# A minibinder against a K Homology domain-containing protein

The target is a K Homology domain-containing protein.

Target sequence: MEIVENNQEQIKNNQQENLEIEDQKVNKDFDGEGFEENQDTNIVLEKIDQFSKNIEISQQEENKKKYELRRIPIPPHRMTPLRNSWEKIVTTIVENLKLQIRMNTKRKSIEIKTSDFTEENNAISRATDFLKAFCLGFELNDAVALLRLDDLYIETFEIKDVKNLHGDHLSRCIGRISGEKGKTKFAIENATRTRICLADQKVHLLGSYANIKQARDAICALILGSPPGKVYSSLRYISKRYTEKF

Starting binder sequence: DDDELFDNLVGILLLPDGSWIEFYNDNGELKAIYHSADPDDEPEEVSIEEAIKIYKEKKKEHR

Predicted structure:
Amino acid sequence: MEIVENNQEQIKNNQQENLEIEDQKVNKDFDGEGFEENQDTNIVLEKIDQFSKNIEISQQEENKKKYELRRIPIPPHRMTPLRNSWEKIVTTIVENLKLQIRMNTKRKSIEIKTSDFTEENNAISRATDFLKAFCLGFELNDAVALLRLDDLYIETFEIKDVKNLHGDHLSRCIGRISGEKGKTKFAIENATRTRICLADQKVHLLGSYANIKQARDAICALILGSPPGKVYSSLRYISKRYTEKF
Amino acid sequence: DDDELFDNLVGILLLPDGSWIEFYNDNGELKAIYHSADPDDEPEEVSIEEAIKIYKEKKKEHR
């Protein structure tokens, strides 16, 4: 499908920035800048020719397949991270799921739909989970795991559902979950094999169901006032018993 | 209509500065929309010739 070709051509263009000067026919302007412009012109013209051919193919198709379309709203604070990572996100969706993807800047949403090459029945759902994870605040590399693995989930809970906190007390609670330079958060992530995202006074957890439960319990203990050392000891004890279960 | 644009999308050209150009089928004619790297700018319909210029300029600037 066209999005797949576009992504591959963009990657190809980046690699071709180190192009050779082997064309015998061409250059009255042997200055390096003129040569580079001729290569860029040839690349874009080839892509446009392919787009024109895709119009012809599309017009010849009887479009009998129903296309499944989904829109994912982009939170305003995630628009810049999304734009900075857009090439990688498009490439990832197209290569892993063979979906069509577009950023609708007017609606401020990501649009995905099935293509003629989409093979998986749940491709739209998996892409939605991945894109929502990125929009929640997870790093792209962490969110990609949702596309590779079937047993990963995201669970969200609000700090207020564990303990009703406001103002400075809420801020200190968030600071306790993160710890100095994020060390507490990182320790919980490593011990439970999860990823933790703190945003809008909510806690988002990415991982397997069992691992999320352990991470949630640890974070809830911190919210309720348990010192980090006690929480770490509890995680090590549970992890030790789990591995000794055989 | 934005919904019809996605239905008629035939290609996207991603540019090094984070801008991109969408190419779509308008009743058999290839047309282009430029999305600048500045999120405050509105998307702009451009001719195919202007799309080629934009691509070349962005590639030259990136070097």
């Amino acid at each position: 499908m066209e999005i797949v070709e576009n992504n591959q051509e963009q990657i190809k263009n980046n690699q071709q920035e180190n192009l050779e000067i082997e064309d015998q026919k061409v250059n009255k302007d042997f200055d390096g800048e003129g040569f580079e412009e001729n290569q860029d012109t040839n690349i874009v013209l080839e892509k446009i020719d392919q787009f024109s051919k895709n119009i012809e193919i599309s017009q010849q198709e009887e479009n009998k397949k129903k296309y499944e379309l989904r829109r994912i709203p982009i939170p305003p604070h995630r628009m810049t991270p999304l734009r900075n990572s857009w090439e990688k996100i498009v490439t990832t969706i197209v290569e892993n799921l063979k979906l069509q993807i577009r950023m609708n800047t007017k609606r401020k949403s990501i649009e995905i739909k099935t293509s003629d090459f989409t093979e998986e029945n749940n491709a739209i759902s998996r892409a939605t989970d991945f894109l929502k994870a990125f929009c929640l605040g997870f790093e792209l590399n962490d969110a990609v795991a949702l596309l590779r693995l079937d047993d990963l989930y995201i669970e969200t809970f609000e700090i207020k559902d564990v303990k009703n906190l406001h103002g400075d007390h809420l801020s200190r609670c968030i600071g306790r979950i993160s710890g100095e330079k994020g060390k507490t958060k990182f320790a919980i992530e490593n011990a439970t094999r999860t990823r933790i995202c703190l945003a809008d006074q909510k806690v988002h957890l990415l991982g397997s169901y069992a691992n999320i439960k352990q991470a949630r319990d640890a974070i809830c203990a911190l919210i309720l006032g348990s010192p980090p050392g006690k929480v770490y000891s509890s995680l090590r004890y549970i992890s030790k018993r789990y591995t000794e279960k055989f | 209509d934005d919904d019809e644009l996605f239905d008629n999308l035939v290609g996207i050209l991603l540019l090094p500065d984070g801008s991109w150009i969408e190419f779509y089928n308008d009743n058999g004619e290839l047309k282009a929309i430029y999305h600048s790297a500045d999120p405050d700018d509105e998307p702009e319909e451009v001719s195919i010739e202007e799309a080629i210029k934009i691509y070349k300029e962005k590639k030259k600037e990136h070097r």

Every structure and every effect on binding described here is computed rather than measured.

## The binder's sheet and first helix

The first step changes binder Ile12 to Tyr and Glu22 to Thr. Ile12, on the first strand, grazes target Phe51 and Ile101, while Glu22, on the second, forms a salt bridge with target Arg102. With these changes, the target is predicted to find the binder a looser partner. No reliable pose emerges, so either the added bulk or the lost charge could be responsible. The starting design remains the parent sequence, the one on which the next step builds.

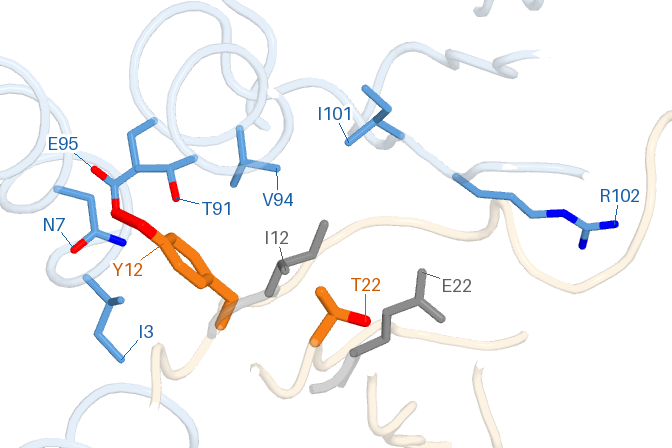
Binder Ile12 to Tyr and Glu22 to Thr, with old side chains gray, new ones orange, and target residues, including Ile101 and Arg102, blue. Dashes in these pictures mark polar contacts in a single prediction; the text goes by what most predictions agree on, which may be fewer bonds.

Next come binder Asp7 to Asn and His35 to Phe. Asp7, in the first helix, pairs with target Lys113, and His35, on the third strand, just reaches target Thr105. The predicted outcome is better engagement. Asn7 gives up the salt bridge, while Phe35 settles against Thr105. The added packing may help, but neither change is tested alone. Both carry forward.

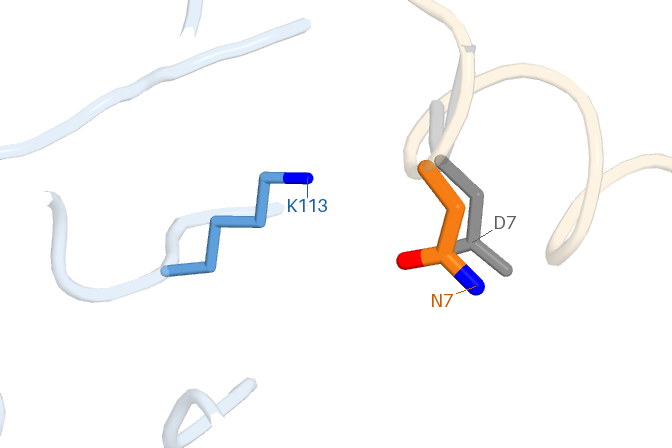
Binder Asp7 to Asn, beside target Lys113.

## The first strand and its surroundings

Binder Asp1 to Met, Leu9 to His and Leu14 to Ile follow. The loop residues Asp1 and Leu9 brush target Lys106 and Asn6 respectively, and Leu14 rests on target Glu87 and Val90. Predicted affinity turns out far lower. With no dependable pose the cause stays open, and the parent sequence stands.

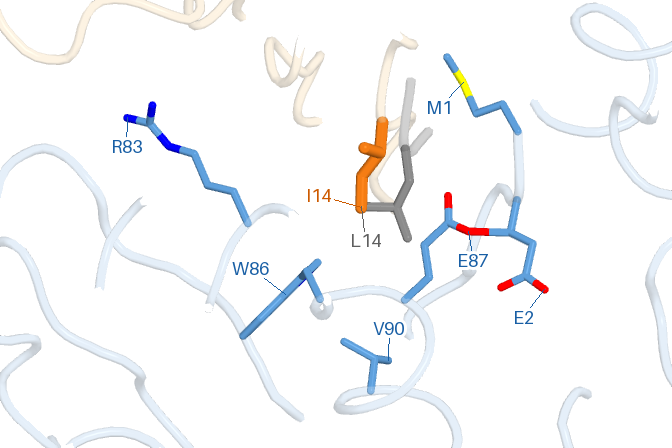
Binder Leu14 to Ile, near target Trp86, Glu87 and Val90.

The next step changes binder Leu14 to Phe, at that same helical patch, and Ala37 to Phe, in a loop that skims target Arg83. Engineered into the parent sequence, the pair greatly tightens modelled binding. Phe14 lies against target Glu2, Val4, Trp86, Glu87 and Val90, and Phe37 against target Arg83 and Asn84. Backbone hydrogen bonds now join binder Phe14 to target Glu2 and binder Val10 to target Asn6. The gain probably reflects broader packing together with strand pairing along the target's N-terminus. Both changes are kept.

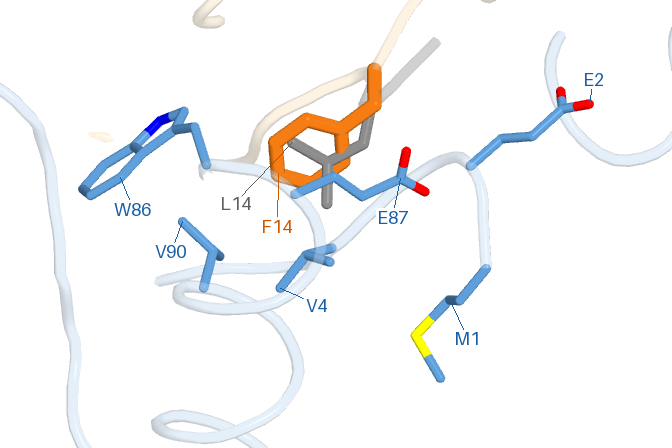
Binder Leu14 to Phe, among target Glu2, Val4, Trp86, Glu87 and Val90.

Now take binder Phe14 to Tyr, Glu22 to Lys and Tyr24 to Phe. Phe14 occupies the patch just described, while Glu22 and Tyr24 make polar contacts with target Arg102. Following these changes, the binder is expected to bind far more weakly. It cannot be placed with confidence, though a lysine facing arginine, a lost hydrogen bond or a buried hydroxyl could each be costly. None is kept.

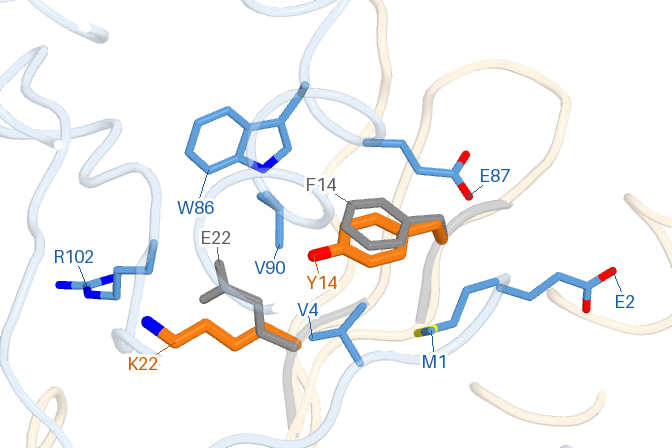
Binder Phe14 to Tyr and Glu22 to Lys, laid onto the parent's pose near target Trp86 and Arg102.

Binder Leu9 to Met and Phe14 to Val alter a contact with target Asn6 and the ring beside target Trp86. In sum, predicted binding hardly moves, and the parent sequence stays. In a shifted pose, Val14 keeps target Trp86, Glu87 and Val90 but loses Glu2 and Val4. Binder Met9 reaches target Arg102 and binder Ile12 meets Val90, which may compensate.

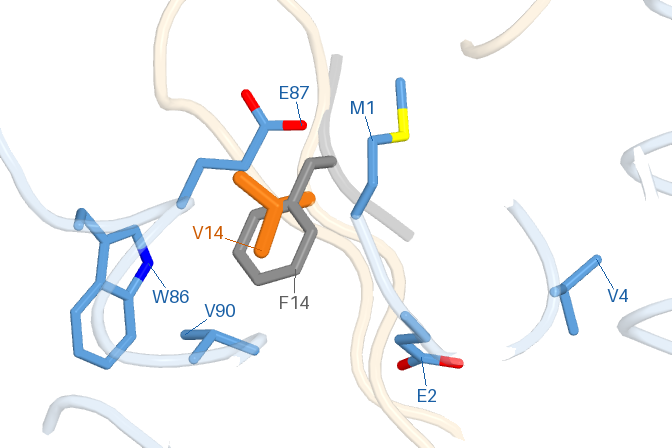
Binder Phe14 to Val, with target Val4, Trp86 and Val90.

The following step makes binder Leu13 to Tyr and Glu29 to Tyr. Leu13 sits against target Glu2, Ile3 and Val44, and Glu29, on the third strand, grazes target Ile55. The target is predicted to find this a much looser partner, and it is set aside. Neither tyrosine makes a substantial contact, the pose moves, and the backbone bonds to target Glu2 and Asn6 disappear. Perhaps a ring at position 13 fits poorly beside the paired strands.

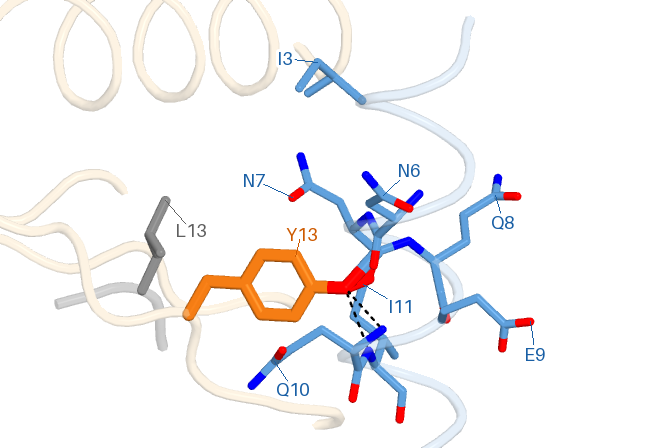
Binder Leu13 to Tyr, with target Ile3, Asn6 and Ile11.

Binder Gly11 to Ser comes with Tyr55 to Phe. Gly11 lies lightly against target Val4, Glu5, Asn6 and Phe51. Tyr55, in the second helix, hydrogen-bonds to target Glu2 and contacts Thr41 and Val44. The computed outcome is a large loss, with no trustworthy pose. Serine may crowd the strand, or the tyrosine hydroxyl may be missed. Both changes are dropped.

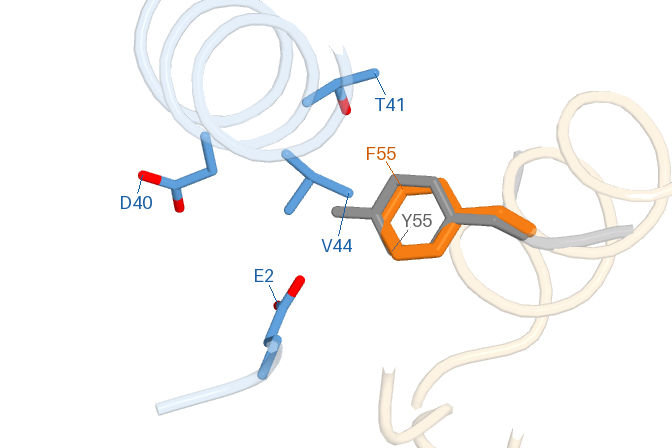
Binder Tyr55 to Phe, laid onto the parent's pose beside target Glu2, Thr41 and Val44.

Binder Leu13 to Met and Phe14 to Leu replace neighbours that together cover target Glu2, Ile3 and Val4. Modelled affinity comes out far lower, so the parent sequence holds. The binder shifts, leaving Met13 on target Val44 and Lys47, and Leu14 on target Glu87 and Val90. Both have let go of the target's N-terminus, suggesting that hydrophobicity alone is not enough here.

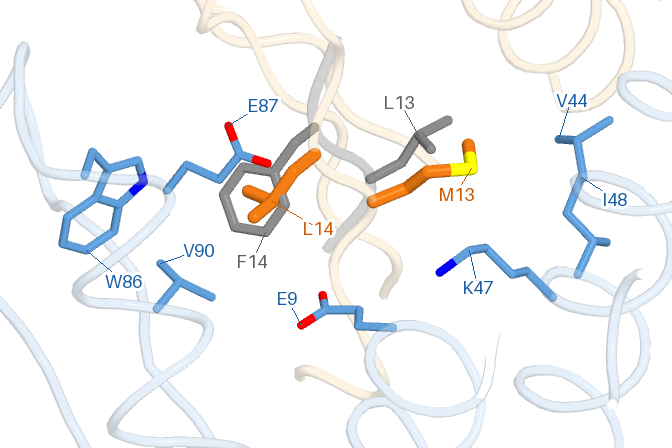
Binder Leu13 to Met and Phe14 to Leu, with target Val44, Lys47, Glu87 and Val90.

The next step combines binder Val10 to Leu, Ile12 to Thr and Gly18 to Lys. Val10 contacts target Phe51 and Ile55, Ile12 pairs its backbone with target Val4, and Gly18 has no consistent partner. Built into the parent sequence, these changes tighten predicted binding, and all are kept. Leu10 and Thr12 preserve the existing contacts, while Lys18 reaches from the second strand to hydrogen-bond with the backbone of target Asn84. Binder Trp20, Phe37 and Pro39 gain packing along the same target helix. That is a plausible source of the gain, although no change is isolated.

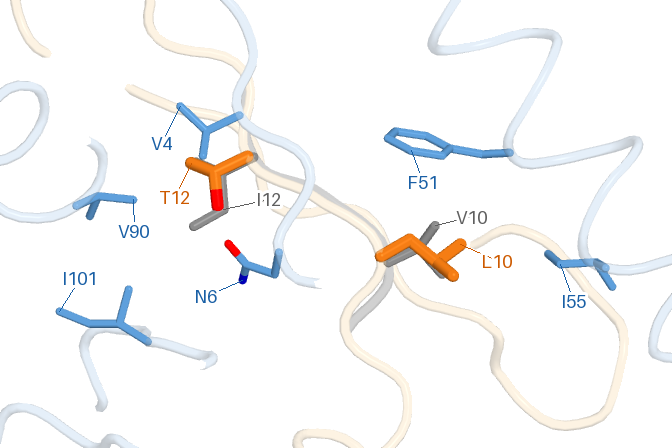
Binder Val10 to Leu and Ile12 to Thr, with target Val4, Asn6, Phe51 and Ile55.

## Around target Phe51 and Ile55

Binder Leu9 to Arg, Asn25 to His and Asp38 to Gln are tried together. Leu9 leans on target Asn6, Asn25 on target Ile55, and Asp38 only brushes target Arg83. Afterwards the binder is predicted to bind far more weakly. There is no reliable structure to explain why, and the changes are discarded.

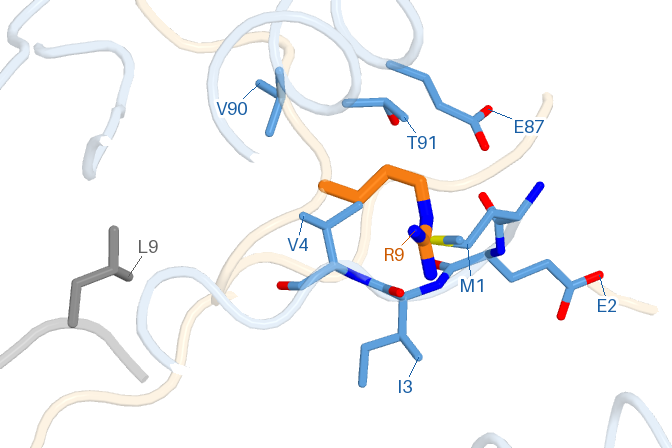
Binder Leu9 to Arg, laid onto the parent's pose, with target Ile3, Val4 and Val90.

Then come binder Leu10 to Asn, Asn25 to Leu and Lys56 to Arg. Leu10 covers target Phe51 and Ile55, Asn25 also meets Ile55, and Lys56 skims target Phe30 and Leu45. The predicted direction for binding is steeply downward, and nothing carries forward. The pose is uncertain, but an amide at position 10 would probably suit that hydrophobic surface poorly.

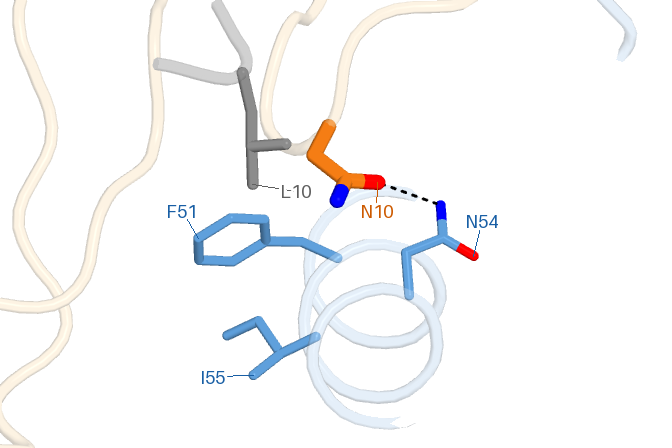
Binder Leu10 to Asn, with target Phe51, Asn54 and Ile55.

## The flanking helices and the loop at target Arg83

This step changes binder Phe6 to Asn and Phe37 to Lys. Phe6 nestles into the target's sheet, among Leu69, Gln100 through Arg102 and Glu111 through Lys113. Phe37 covers target Thr80, Arg83 and Asn84. The target is expected to find this a looser partner, so the parent sequence stays. Asn6 of the binder now only grazes Lys113, and Lys37 scarcely reaches Arg83. Lost aromatic packing at either site or both is the likely cost.

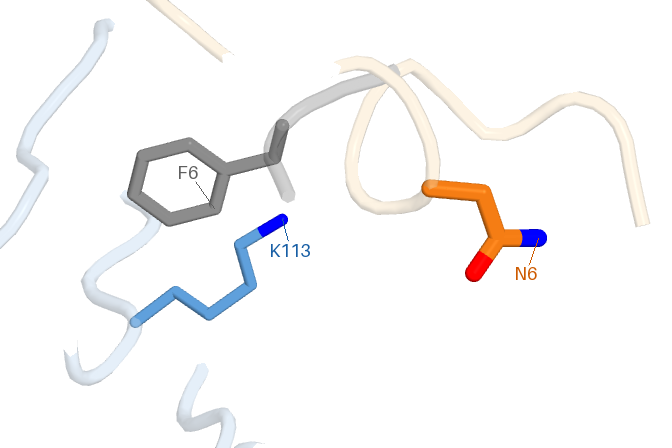
Binder Phe6 to Asn beside target Lys113, with the old binder laid onto the new pose.

Binder Phe35 to His and Lys59 to Arg alter a contact with target Thr105 and a salt bridge to target Glu2, respectively. The computed outcome is essentially no change, and neither is adopted. His35 touches target Met103 and Thr105 only lightly, while Arg59 meets target Met1 and pairs with Asp40. Either both positions are tolerant or the effects offset each other.

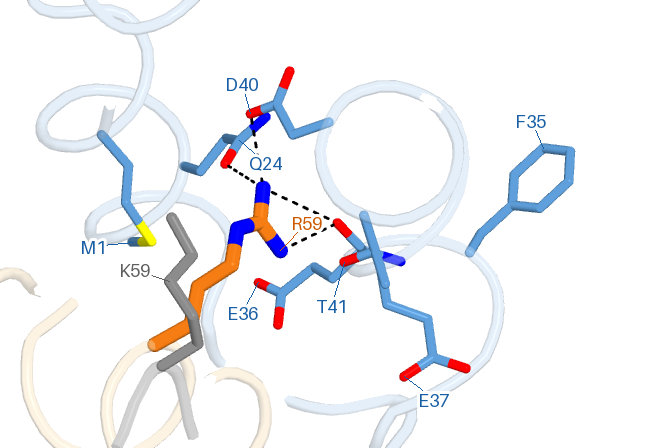
Binder Lys59 to Arg, with target Met1 and Asp40.

Binder Leu30 to Phe is paired with Phe37 to Met. Leu30, on the third strand, contacts target Phe51 and Ile55, and Phe37 lies over target Arg83. Predicted affinity turns out lower, and the pair is dropped. Phe30 contacts target Ile48 instead, Met37 hardly engages Arg83, and binder Lys18 loses target Asn84. The ring at 37 may support that whole patch, though the change at 30 could also contribute.

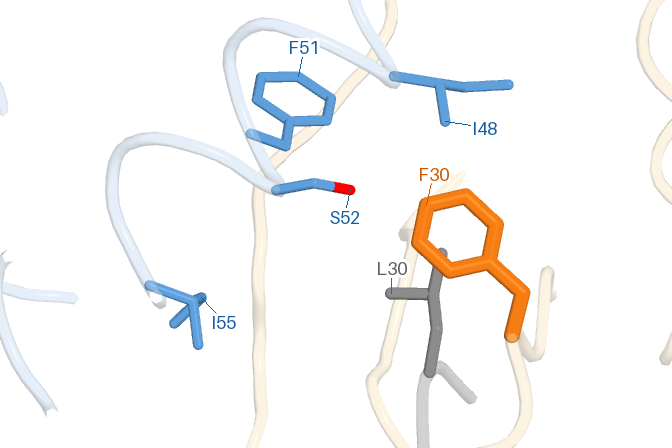
Binder Leu30 to Phe, with target Ile48, Phe51 and Ile55.

## The first strand and the acidic N-terminus

Next are binder Asp2 to Glu, Leu9 to Asn and Phe14 to Asn. Asp2 bonds with target Arg102 and Asn104, Leu9 touches target Asn6, and Phe14 spans target Val4, Trp86 and Val90. Introduced into the parent sequence, they greatly loosen modelled binding and are not kept. No credible pose results; a small polar residue in the largely hydrophobic site of Phe14 is one suspect.

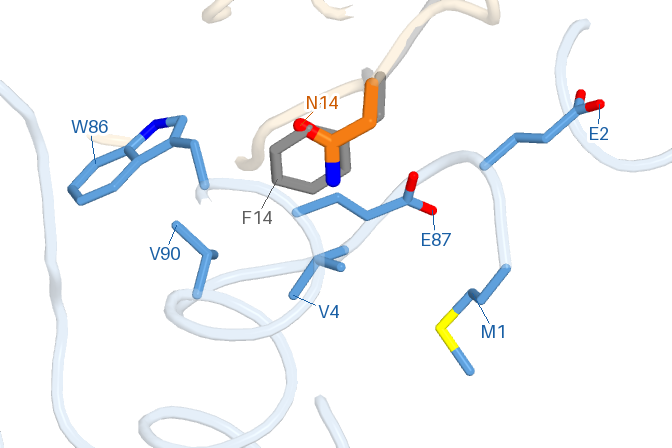
Binder Phe14 to Asn, laid onto the parent's pose among target Val4, Trp86 and Val90.

Binder Leu10 to His and Asn25 to Leu both replace residues resting on target Ile55. Following this step, binding is predicted to be far weaker, with no settled pose, and the parent sequence stands. Polarity at position 10 may again be the trouble, but both polar replacements came with Asn25 to Leu, so the effects cannot be separated.

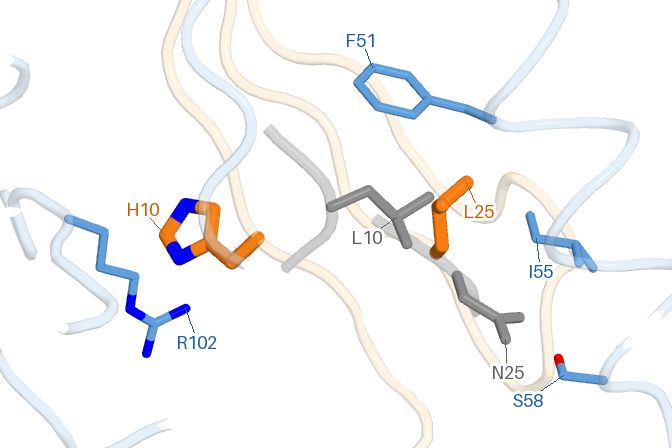
Binder Leu10 to His and Asn25 to Leu, laid onto the parent's pose near target Phe51 and Ile55.

Another step makes binder Asp3 to Glu, Phe14 to Ile and Lys18 to Phe. Asp3 pairs with target Arg71, Phe14 bridges the target's N-terminal strand and Trp86 helix, and Lys18 bonds to target Asn84. In short, computed binding falls sharply. Glu3 rests on target Leu69 without the salt bridge, Ile14 keeps its backbone bond but packs only against target Glu87, and Phe18 touches Asn84 without a hydrogen bond. These losses probably add up, and the changes are dropped.

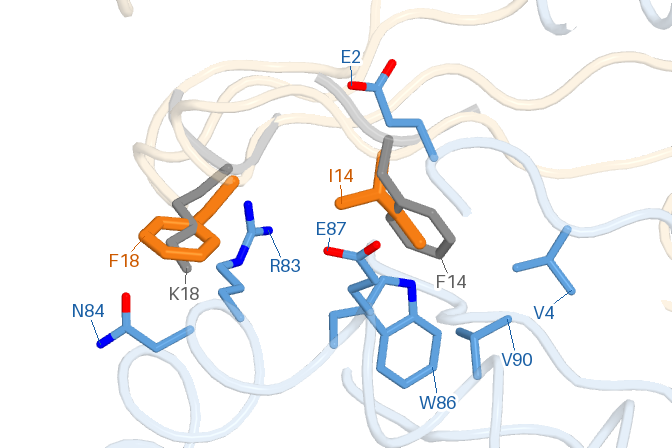
Binder Phe14 to Ile and Lys18 to Phe, with target Glu2, Asn84, Trp86 and Glu87.

## The whole interface

The best design carries Asp7 to Asn, Val10 to Leu, Ile12 to Thr, Leu14 to Phe, Gly18 to Lys, His35 to Phe and Ala37 to Phe. Its interface is confidently modelled, and it is predicted to bind far better than the start.

Final binder sequence: DDDELFNNLLGTLFLPDKSWIEFYNDNGELKAIYFSFDPDDEPEEVSIEEAIKIYKEKKKEHR

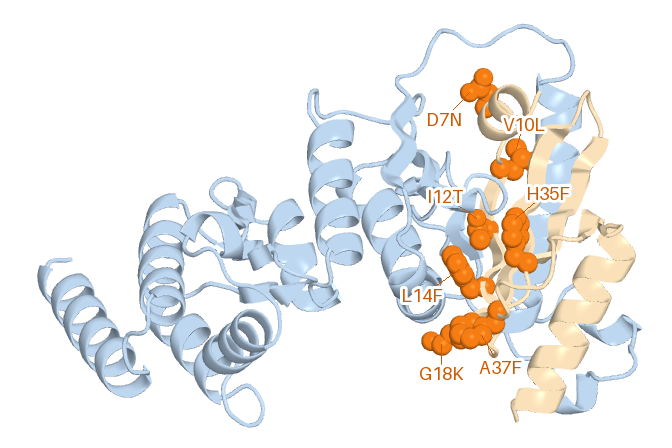
The final complex, with the target pale blue, the binder pale orange, and side chains that differ from the start as orange spheres.

The predictions favor a binder whose first strand pairs, through the backbone of positions 10, 12 and 14, with target Asn6, Val4 and Glu2. Along that strand they favor Phe14 against target Trp86 and Val90, Leu13 against target Ile3 and Val44, and an aliphatic residue at 10 that joins Leu30 on target Phe51 and Ile55. On the flanks, they favor aromatic rings at binder position 6, on the target's sheet, and 37, over target Arg83. Polar groups complete the modelled interface: binder Asp2 and Asp3 face target Arg102 and Arg71, binder Lys18 reaches target Asn84, and binder Tyr55 bonds to target Glu2.

Because the changes came in groups, the cautions are inferences. The predictions argue against polar side chains at binder positions 6, 10 and 14, against giving up the ring at 37, and against replacing Gly11 or Leu13. Position 14 appears especially selective: of the replacements for phenylalanine, only valine holds level, and it does so alongside Met9 in a shifted pose.